Client: The target is the RQC P-site tRNA stabilizing factor from Eubacteriales: MRLDRWLKVSRLIRRRPIATNMCWGGRVKLNDVPAKPSAQVKVGDVIEVNYGRRLLRVQVEMVQESMPPQLAPMMYKVLYEHREPEPLEFYD

The starting nanobody, numbered sequentially, is: QVQLVESGGGLVQPGRSLRLSCAASGYSKIIILMAWYRQAPGKQRELVASILLTGRTAYADSVKGRFTISRDNGKNTVYLQMNSLKPEDTAVYYCNVDNTPYWGQGTQVTVSS

Modelled complex:
Amino acid sequence: MRLDRWLKVSRLIRRRPIATNMCWGGRVKLNDVPAKPSAQVKVGDVIEVNYGRRLLRVQVEMVQESMPPQLAPMMYKVLYEHREPEPLEFYD
Amino acid sequence: QVQLVESGGGLVQPGRSLRLSCAASGYSKIIILMAWYRQAPGKQRELVASILLTGRTAYADSVKGRFTISRDNGKNTVYLQMNSLKPEDTAVYYCNVDNTPYWGQGTQVTVSS
Repeated sequence: MRLDRWLKVSRLIRRRPIATNMCWGGRVKLNDVPAKPSAQVKVGDVIEVNYGRRLLRVQVEMVQESMPPQLAPMMYKVLYEHREPEPLEFYD
Repeated sequence: QVQLVESGGGLVQPGRSLRLSCAASGYSKIIILMAWYRQAPGKQRELVASILLTGRTAYADSVKGRFTISRDNGKNTVYLQMNSLKPEDTAVYYCNVDNTPYWGQGTQVTVSS
């Protein structure tokens, strides 16, 4: 399965064109190598996604052409996540 | 084609336990994901629990701590241990494999005093 499709089906990147652009932009690594959107994904692969303020590293547990939102998180295991905290707001 | 046979349902009092089983046959691939769903009258079928081939599980919030999913990979069979049953658990329970469109007849669970 193509990397950009897997990212969409797993809902790590909700829209396919965004997944494709992030791969070409070097924001997605497959087994620690920046990967083209056409790269093939298999169970056991490690995918790292750089969203900017968030870095997510997952291991692929399932490859499927479709998955409902409730089951999509079962397609991967989170290995590492870094998220920059939002600035504290001094509200009114 | 894929056949799914659920069993183990029944009528029980609140606070009691039931153990459901589902055997899958006719599936030519290794089953990666097994799941239990339930459907109460007039409601949509909802996900209850899921288990991967590796043993990793997930549960609906309404059943966490009360229900336990398990599987026997050699028999392509998934189980649901349902403890501390409540009237709101009353439903027909269905299993599913690999998010395929195949469904069995289900097994009725009724929790009533």

Consultant: All structures and binding effects here are computed predictions, not measurements.

Client: The first trial is S50T/N99G. The binder's S50, in CDR2, grazes target L71 and M74, while N99, in CDR3, rests against target M67 and P68. Does the pair weaken the interaction?

Consultant: No, the predicted interaction tightens, making this the current lead. T50 settles against target M74, G99 makes only glancing contact, and binder R56 loses a hydrogen bond to target P73's backbone. Threonine's extra methyl may help, but neither mutation can be credited alone.

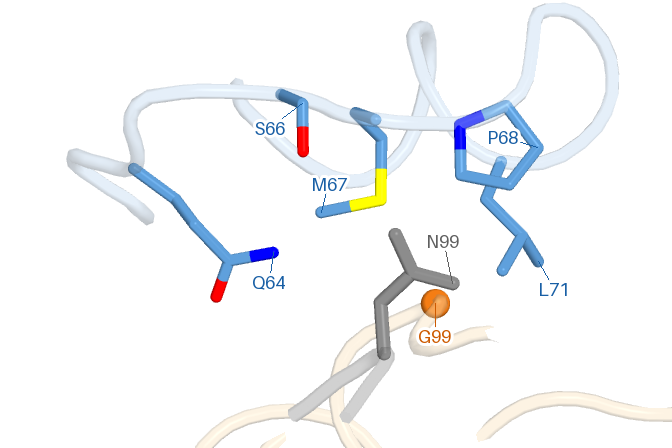
N99G near target M67, P68 and L71, with the old side chain gray, the new residue orange and the target blue. These views use one predicted model apiece and draw its polar contacts as dashes; some don't hold up in repeat predictions, and the text doesn't count them.

Client: In CDR2, L52 and R56 both touch target M74 and E61. R56 forms a salt bridge with E61 and hydrogen-bonds to the target backbone at M74 and Y76. True or false: L52Y/R56K changes binding very little.

Consultant: False; predicted binding deteriorates sharply, and no reliable pose emerges. Tyrosine may crowd the site, or lysine may fail to replace arginine's bonds.

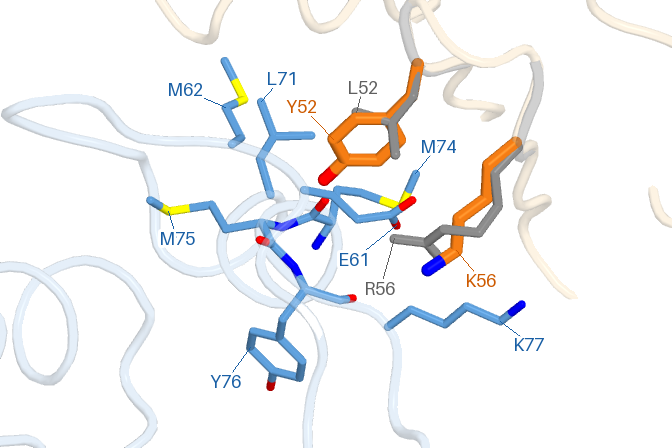
L52Y/R56K overlaid on the earlier pose, near target E61, M74 and Y76.

Client: How would you describe the impact of R56I, which replaces that same salt-bridging arginine?

Consultant: Strongly negative, the predictions say, with no dependable placement. Isoleucine's side chain offers neither charge nor hydrogen bonds, so a polar anchor is probably lost.

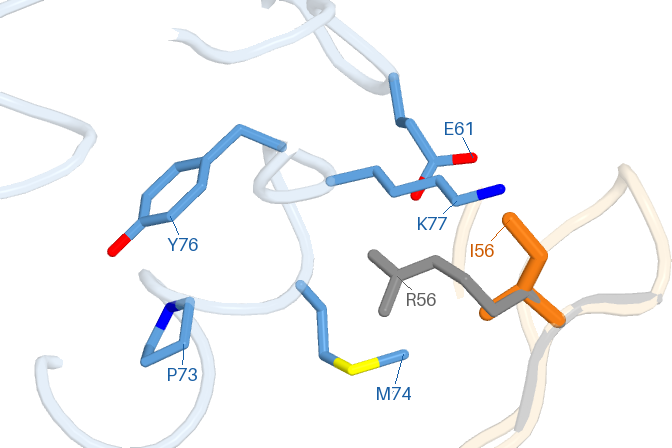
R56I overlaid on the earlier pose, near target E61, M74 and Y76.

Client: Binder L52 leans on target E61 and M74. Is L52I likely to make the binder stickier?

Consultant: Yes, it is predicted to be stickier and becomes the current lead. I52 keeps both contacts, and binder T54 gains a hydrogen bond to target E61. Branching nearer the backbone may position the loop better.

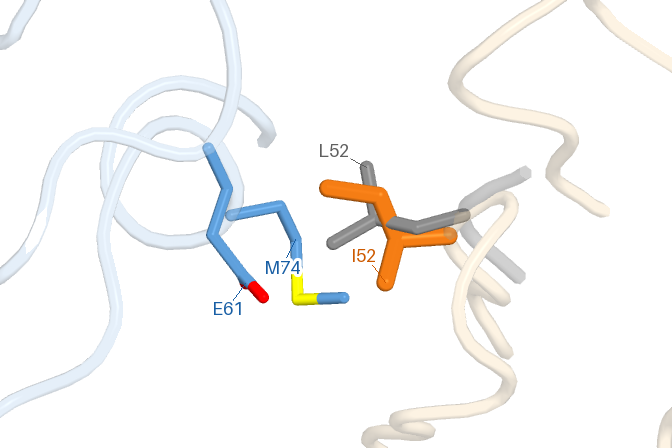
L52I beside target E61 and M74.

Client: L33, in CDR1, nestles among target M62, M67, L71 and M74. Is L33Q worse at binding than the current lead?

Consultant: Yes, far worse in the predictions, which leave its pose uncertain. A polar amide probably suits this greasy patch poorly.

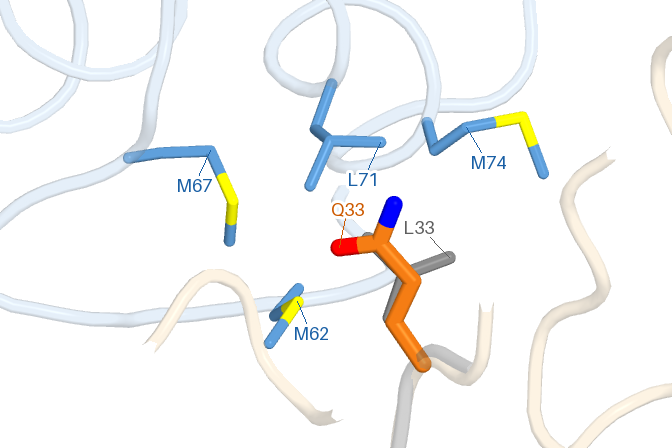
L33Q overlaid on the earlier pose, among target M62, M67, L71 and M74.

Client: Binder R56 retains its bonds to target E61, M74 and Y76, and now also touches K77. Does R56K alone weaken the interaction?

Consultant: Yes, it greatly weakens the modelled interaction, leaving no convincing pose. Charge alone seems insufficient: arginine's flat guanidinium group can bridge several acceptors in a way lysine's amine cannot.

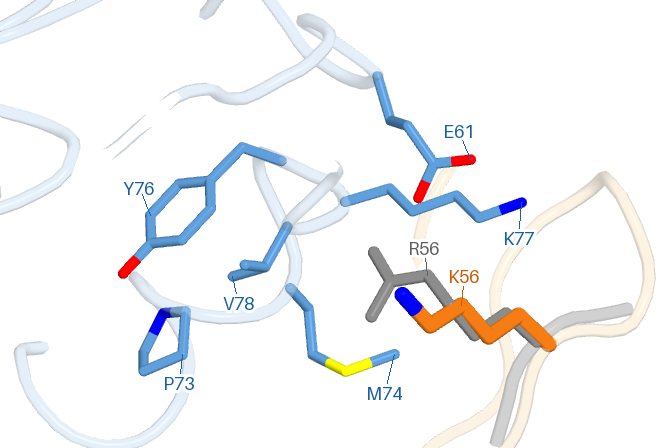
R56K overlaid on the earlier pose, near target E61, M74, Y76 and K77.

Client: I32, in CDR1, contacts target M62. True or false: I32Y changes binding very little.

Consultant: False; predicted binding improves, and this becomes the current lead. Y32 reaches target V43 as well as M62, and binder I52 now meets M62 too. The ring plausibly covers more hydrophobic surface.

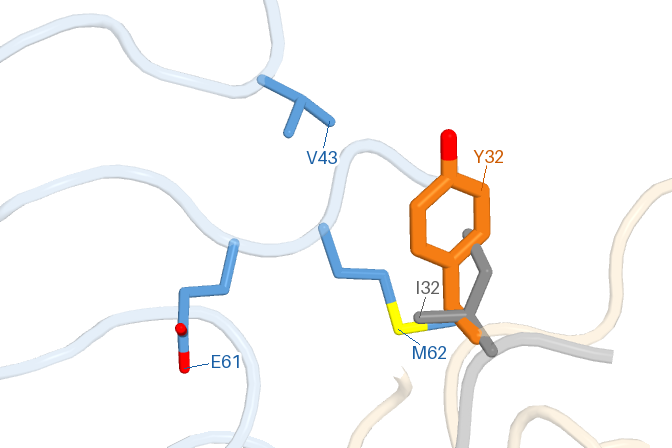
I32Y beside target V43, E61 and M62.

Client: In CDR2, T54 touches and hydrogen-bonds to target E61, while A58 skims target M74. How would you describe the impact of T54S/A58M?

Consultant: Negligible, by prediction, so the current lead stays. S54 keeps the bond but loses the packing, M58 lies against target M74, and binder T50 reaches target L71. The mutations could be individually neutral or could cancel.

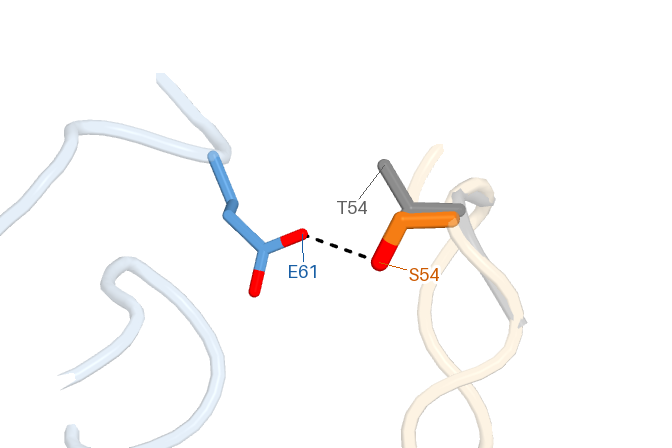
T54S beside target E61.

Client: Is T54S alone, at that same contact with target E61, likely to make the binder stickier?

Consultant: No, computed binding is about unchanged. Serine's hydroxyl preserves the hydrogen bond, suggesting that threonine's methyl is dispensable here.

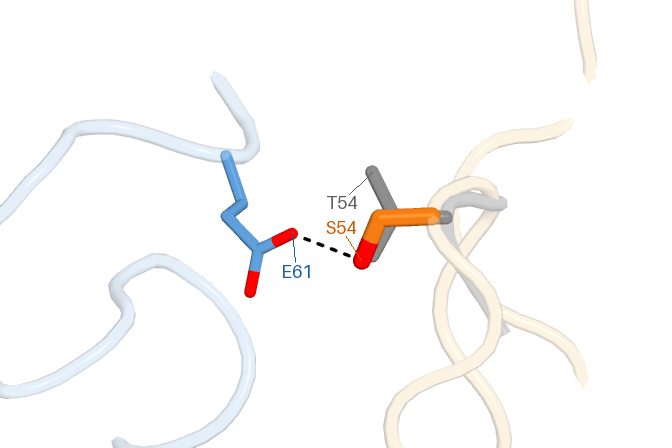
T54S with target E61.

Client: T100, in CDR3, has no persistent target contact. Is T100S worse at binding than the current lead?

Consultant: No, they're predicted to be comparable. Serine doesn't engage the target either, which probably explains it.

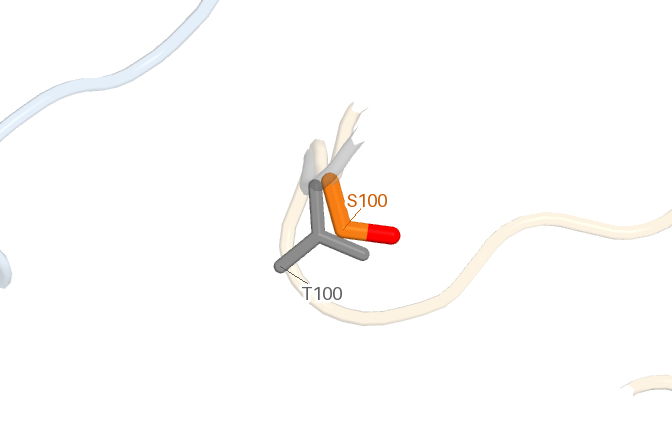
T100S, with no target residue close enough to draw.

Client: Binder L33 sits in the target's methionine-rich patch, and T57, in CDR2, brushes target M74. Does L33Q/T57D weaken the interaction?

Consultant: Yes, the predicted interaction is much weaker, with no trustworthy pose. L33Q alone is damaging enough to explain this, so T57D's effect remains unknown.

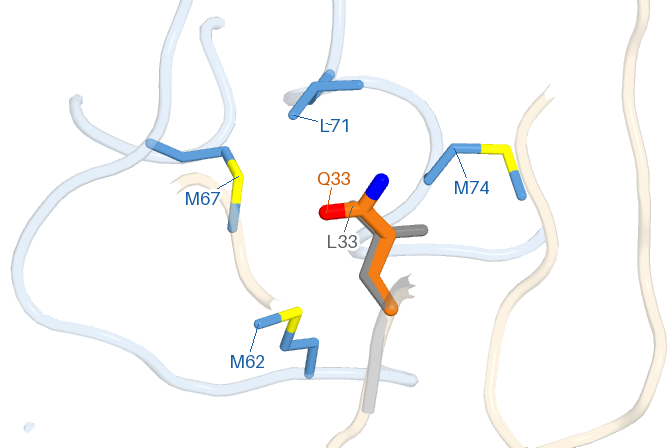
L33Q overlaid on the earlier pose, near target M62, M67, L71 and M74.

Client: Binder A58 hardly reaches target M74, and binder T100 has no regular partner. True or false: A58M/T100S changes binding very little.

Consultant: True, as modelled. M58 again meets target M74 and binder T50 meets target L71, while S100 stays unengaged. The added contacts bring no evident benefit.

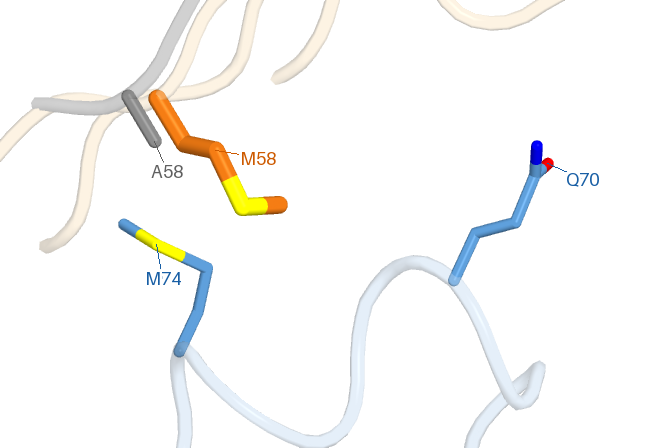
A58M near target Q70 and M74.

Client: D98, in CDR3, lies against target M62, and its backbone hydrogen-bonds to target Q64. How would you describe the impact of D98G?

Consultant: Strongly negative, according to the predictions. The backbone bond survives, but the M62 contact goes. Binder T50 and R56 also lose their packing against target M74 and K77, respectively, although binder A58 gains contact with M74 and G99's backbone bonds to target S66. Consecutive glycines may leave the loop too flexible.

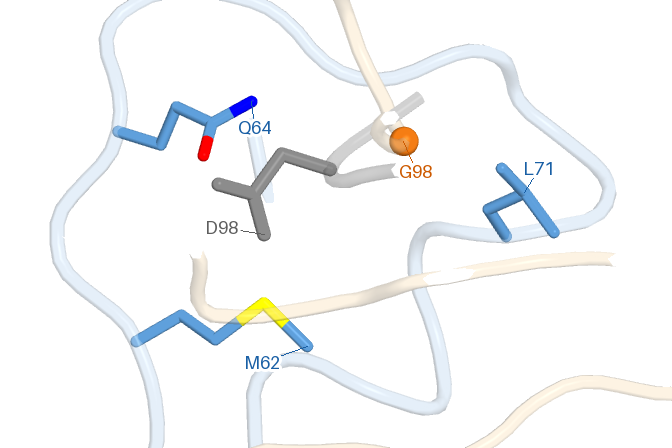
D98G near target M62, Q64 and L71.

Client: Given binder A58's faint contact with target M74, is A58M alone likely to make the binder stickier?

Consultant: No, expect about the same binding. M58 rests on target M74 and binder T50 on target L71. The contacts don't explain why this fails to help.

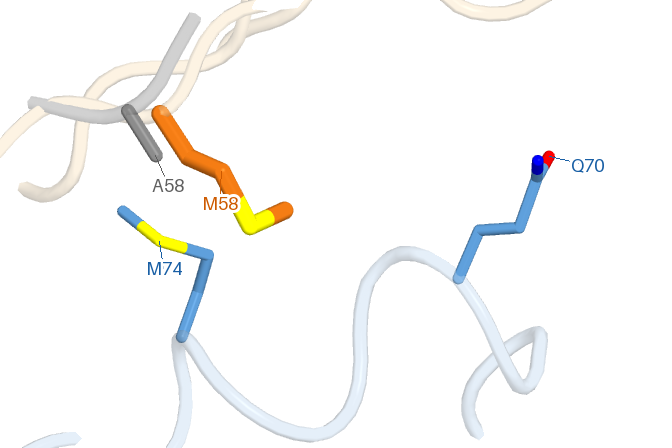
A58M beside target Q70 and M74.

Client: P101, in CDR3, makes no lasting target contact. Is P101E worse at binding than the current lead?

Consultant: No, their computed binding is comparable. Glutamate also lacks a steady partner, so its charge probably matters little.

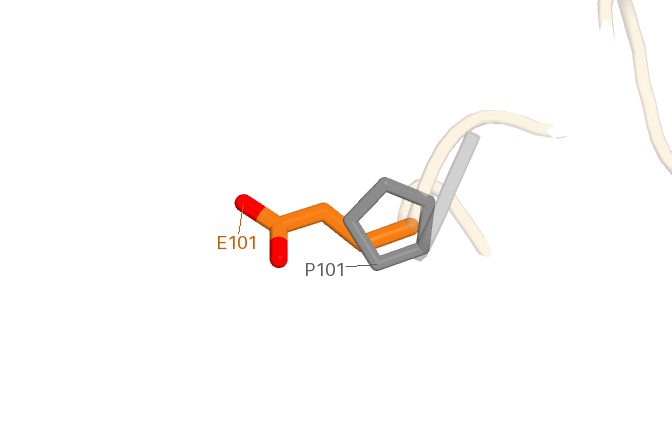
P101E, with no target residue close enough to draw.

Client: Binder D98 contacts target M62 and Q64, while binder G99 grazes target M67, P68 and L71. Does D98K/G99Y weaken the interaction?

Consultant: Yes, severely in the predictions, and the pose is unresolved. Charge reversal, crowding by the ring or both could be responsible.

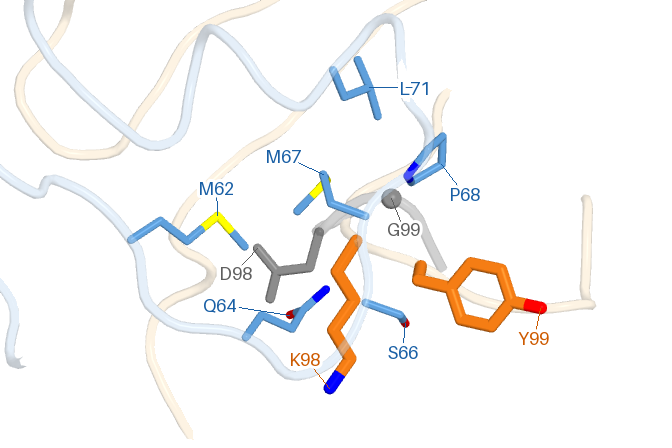
D98K/G99Y overlaid on the earlier pose, near target M62, Q64, M67 and P68.

Client: Binder T54 bonds to target E61, and binder G99 lies just beside target M67, P68 and L71. True or false: T54R/G99I changes binding very little.

Consultant: False; predicted binding deteriorates greatly, with no reliable placement. Arginine removes the hydroxyl that bonds to target E61, and isoleucine may strain CDR3, but the effects can't be separated.

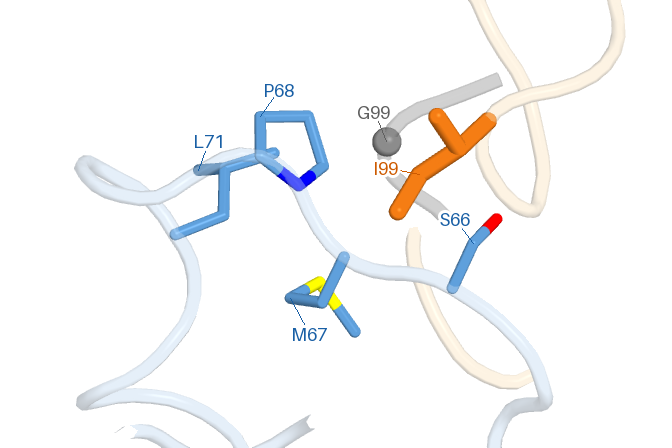
G99I near target S66, M67, P68 and L71.

Client: Which design is best overall?

Consultant: The one carrying I32Y/S50T/L52I/N99G. It is predicted to bind far better than the start, with a confidently modelled interface.

Its sequence is: QVQLVESGGGLVQPGRSLRLSCAASGYSKIIYLMAWYRQAPGKQRELVATIILTGRTAYADSVKGRFTISRDNGKNTVYLQMNSLKPEDTAVYYCNVDGTPYWGQGTQVTVSS

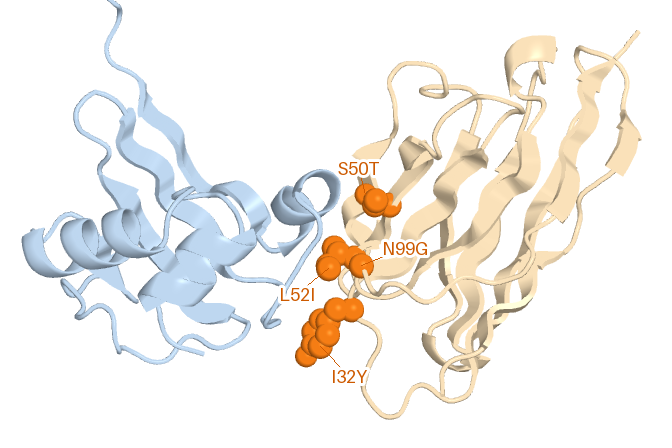
The final complex, with the target pale blue, the binder pale orange and the changed side chains as orange spheres.

Client: What does this target want from a binder?

Consultant: The predictions favor hydrophobic cover over target M62, M67, L71 and M74. Binder L33 touches all of them, supported by T50, I52 and framework L47, while an aromatic side chain at 32 extends the cover to target V43.

They also favor a specific polar anchor: arginine at binder position 56, engaging target E61 and the backbone of M74 and Y76. A small hydroxyl side chain at binder 54, threonine or serine, adds another bond to E61. Binder K29 and the backbone of D98 bond to target Q64, and the favored CDR3 has aspartate at 98 and glycine at 99.

The predictions argue against glutamine at binder 33, lysine or isoleucine at 56, and glycine at 98. Tyrosine at 52, arginine at 54, lysine at 98 and bulky residues at 99 are suspect, though seen only in paired mutations. Positions 58, 100 and 101 tolerate the substitutions tried, without predicted gain.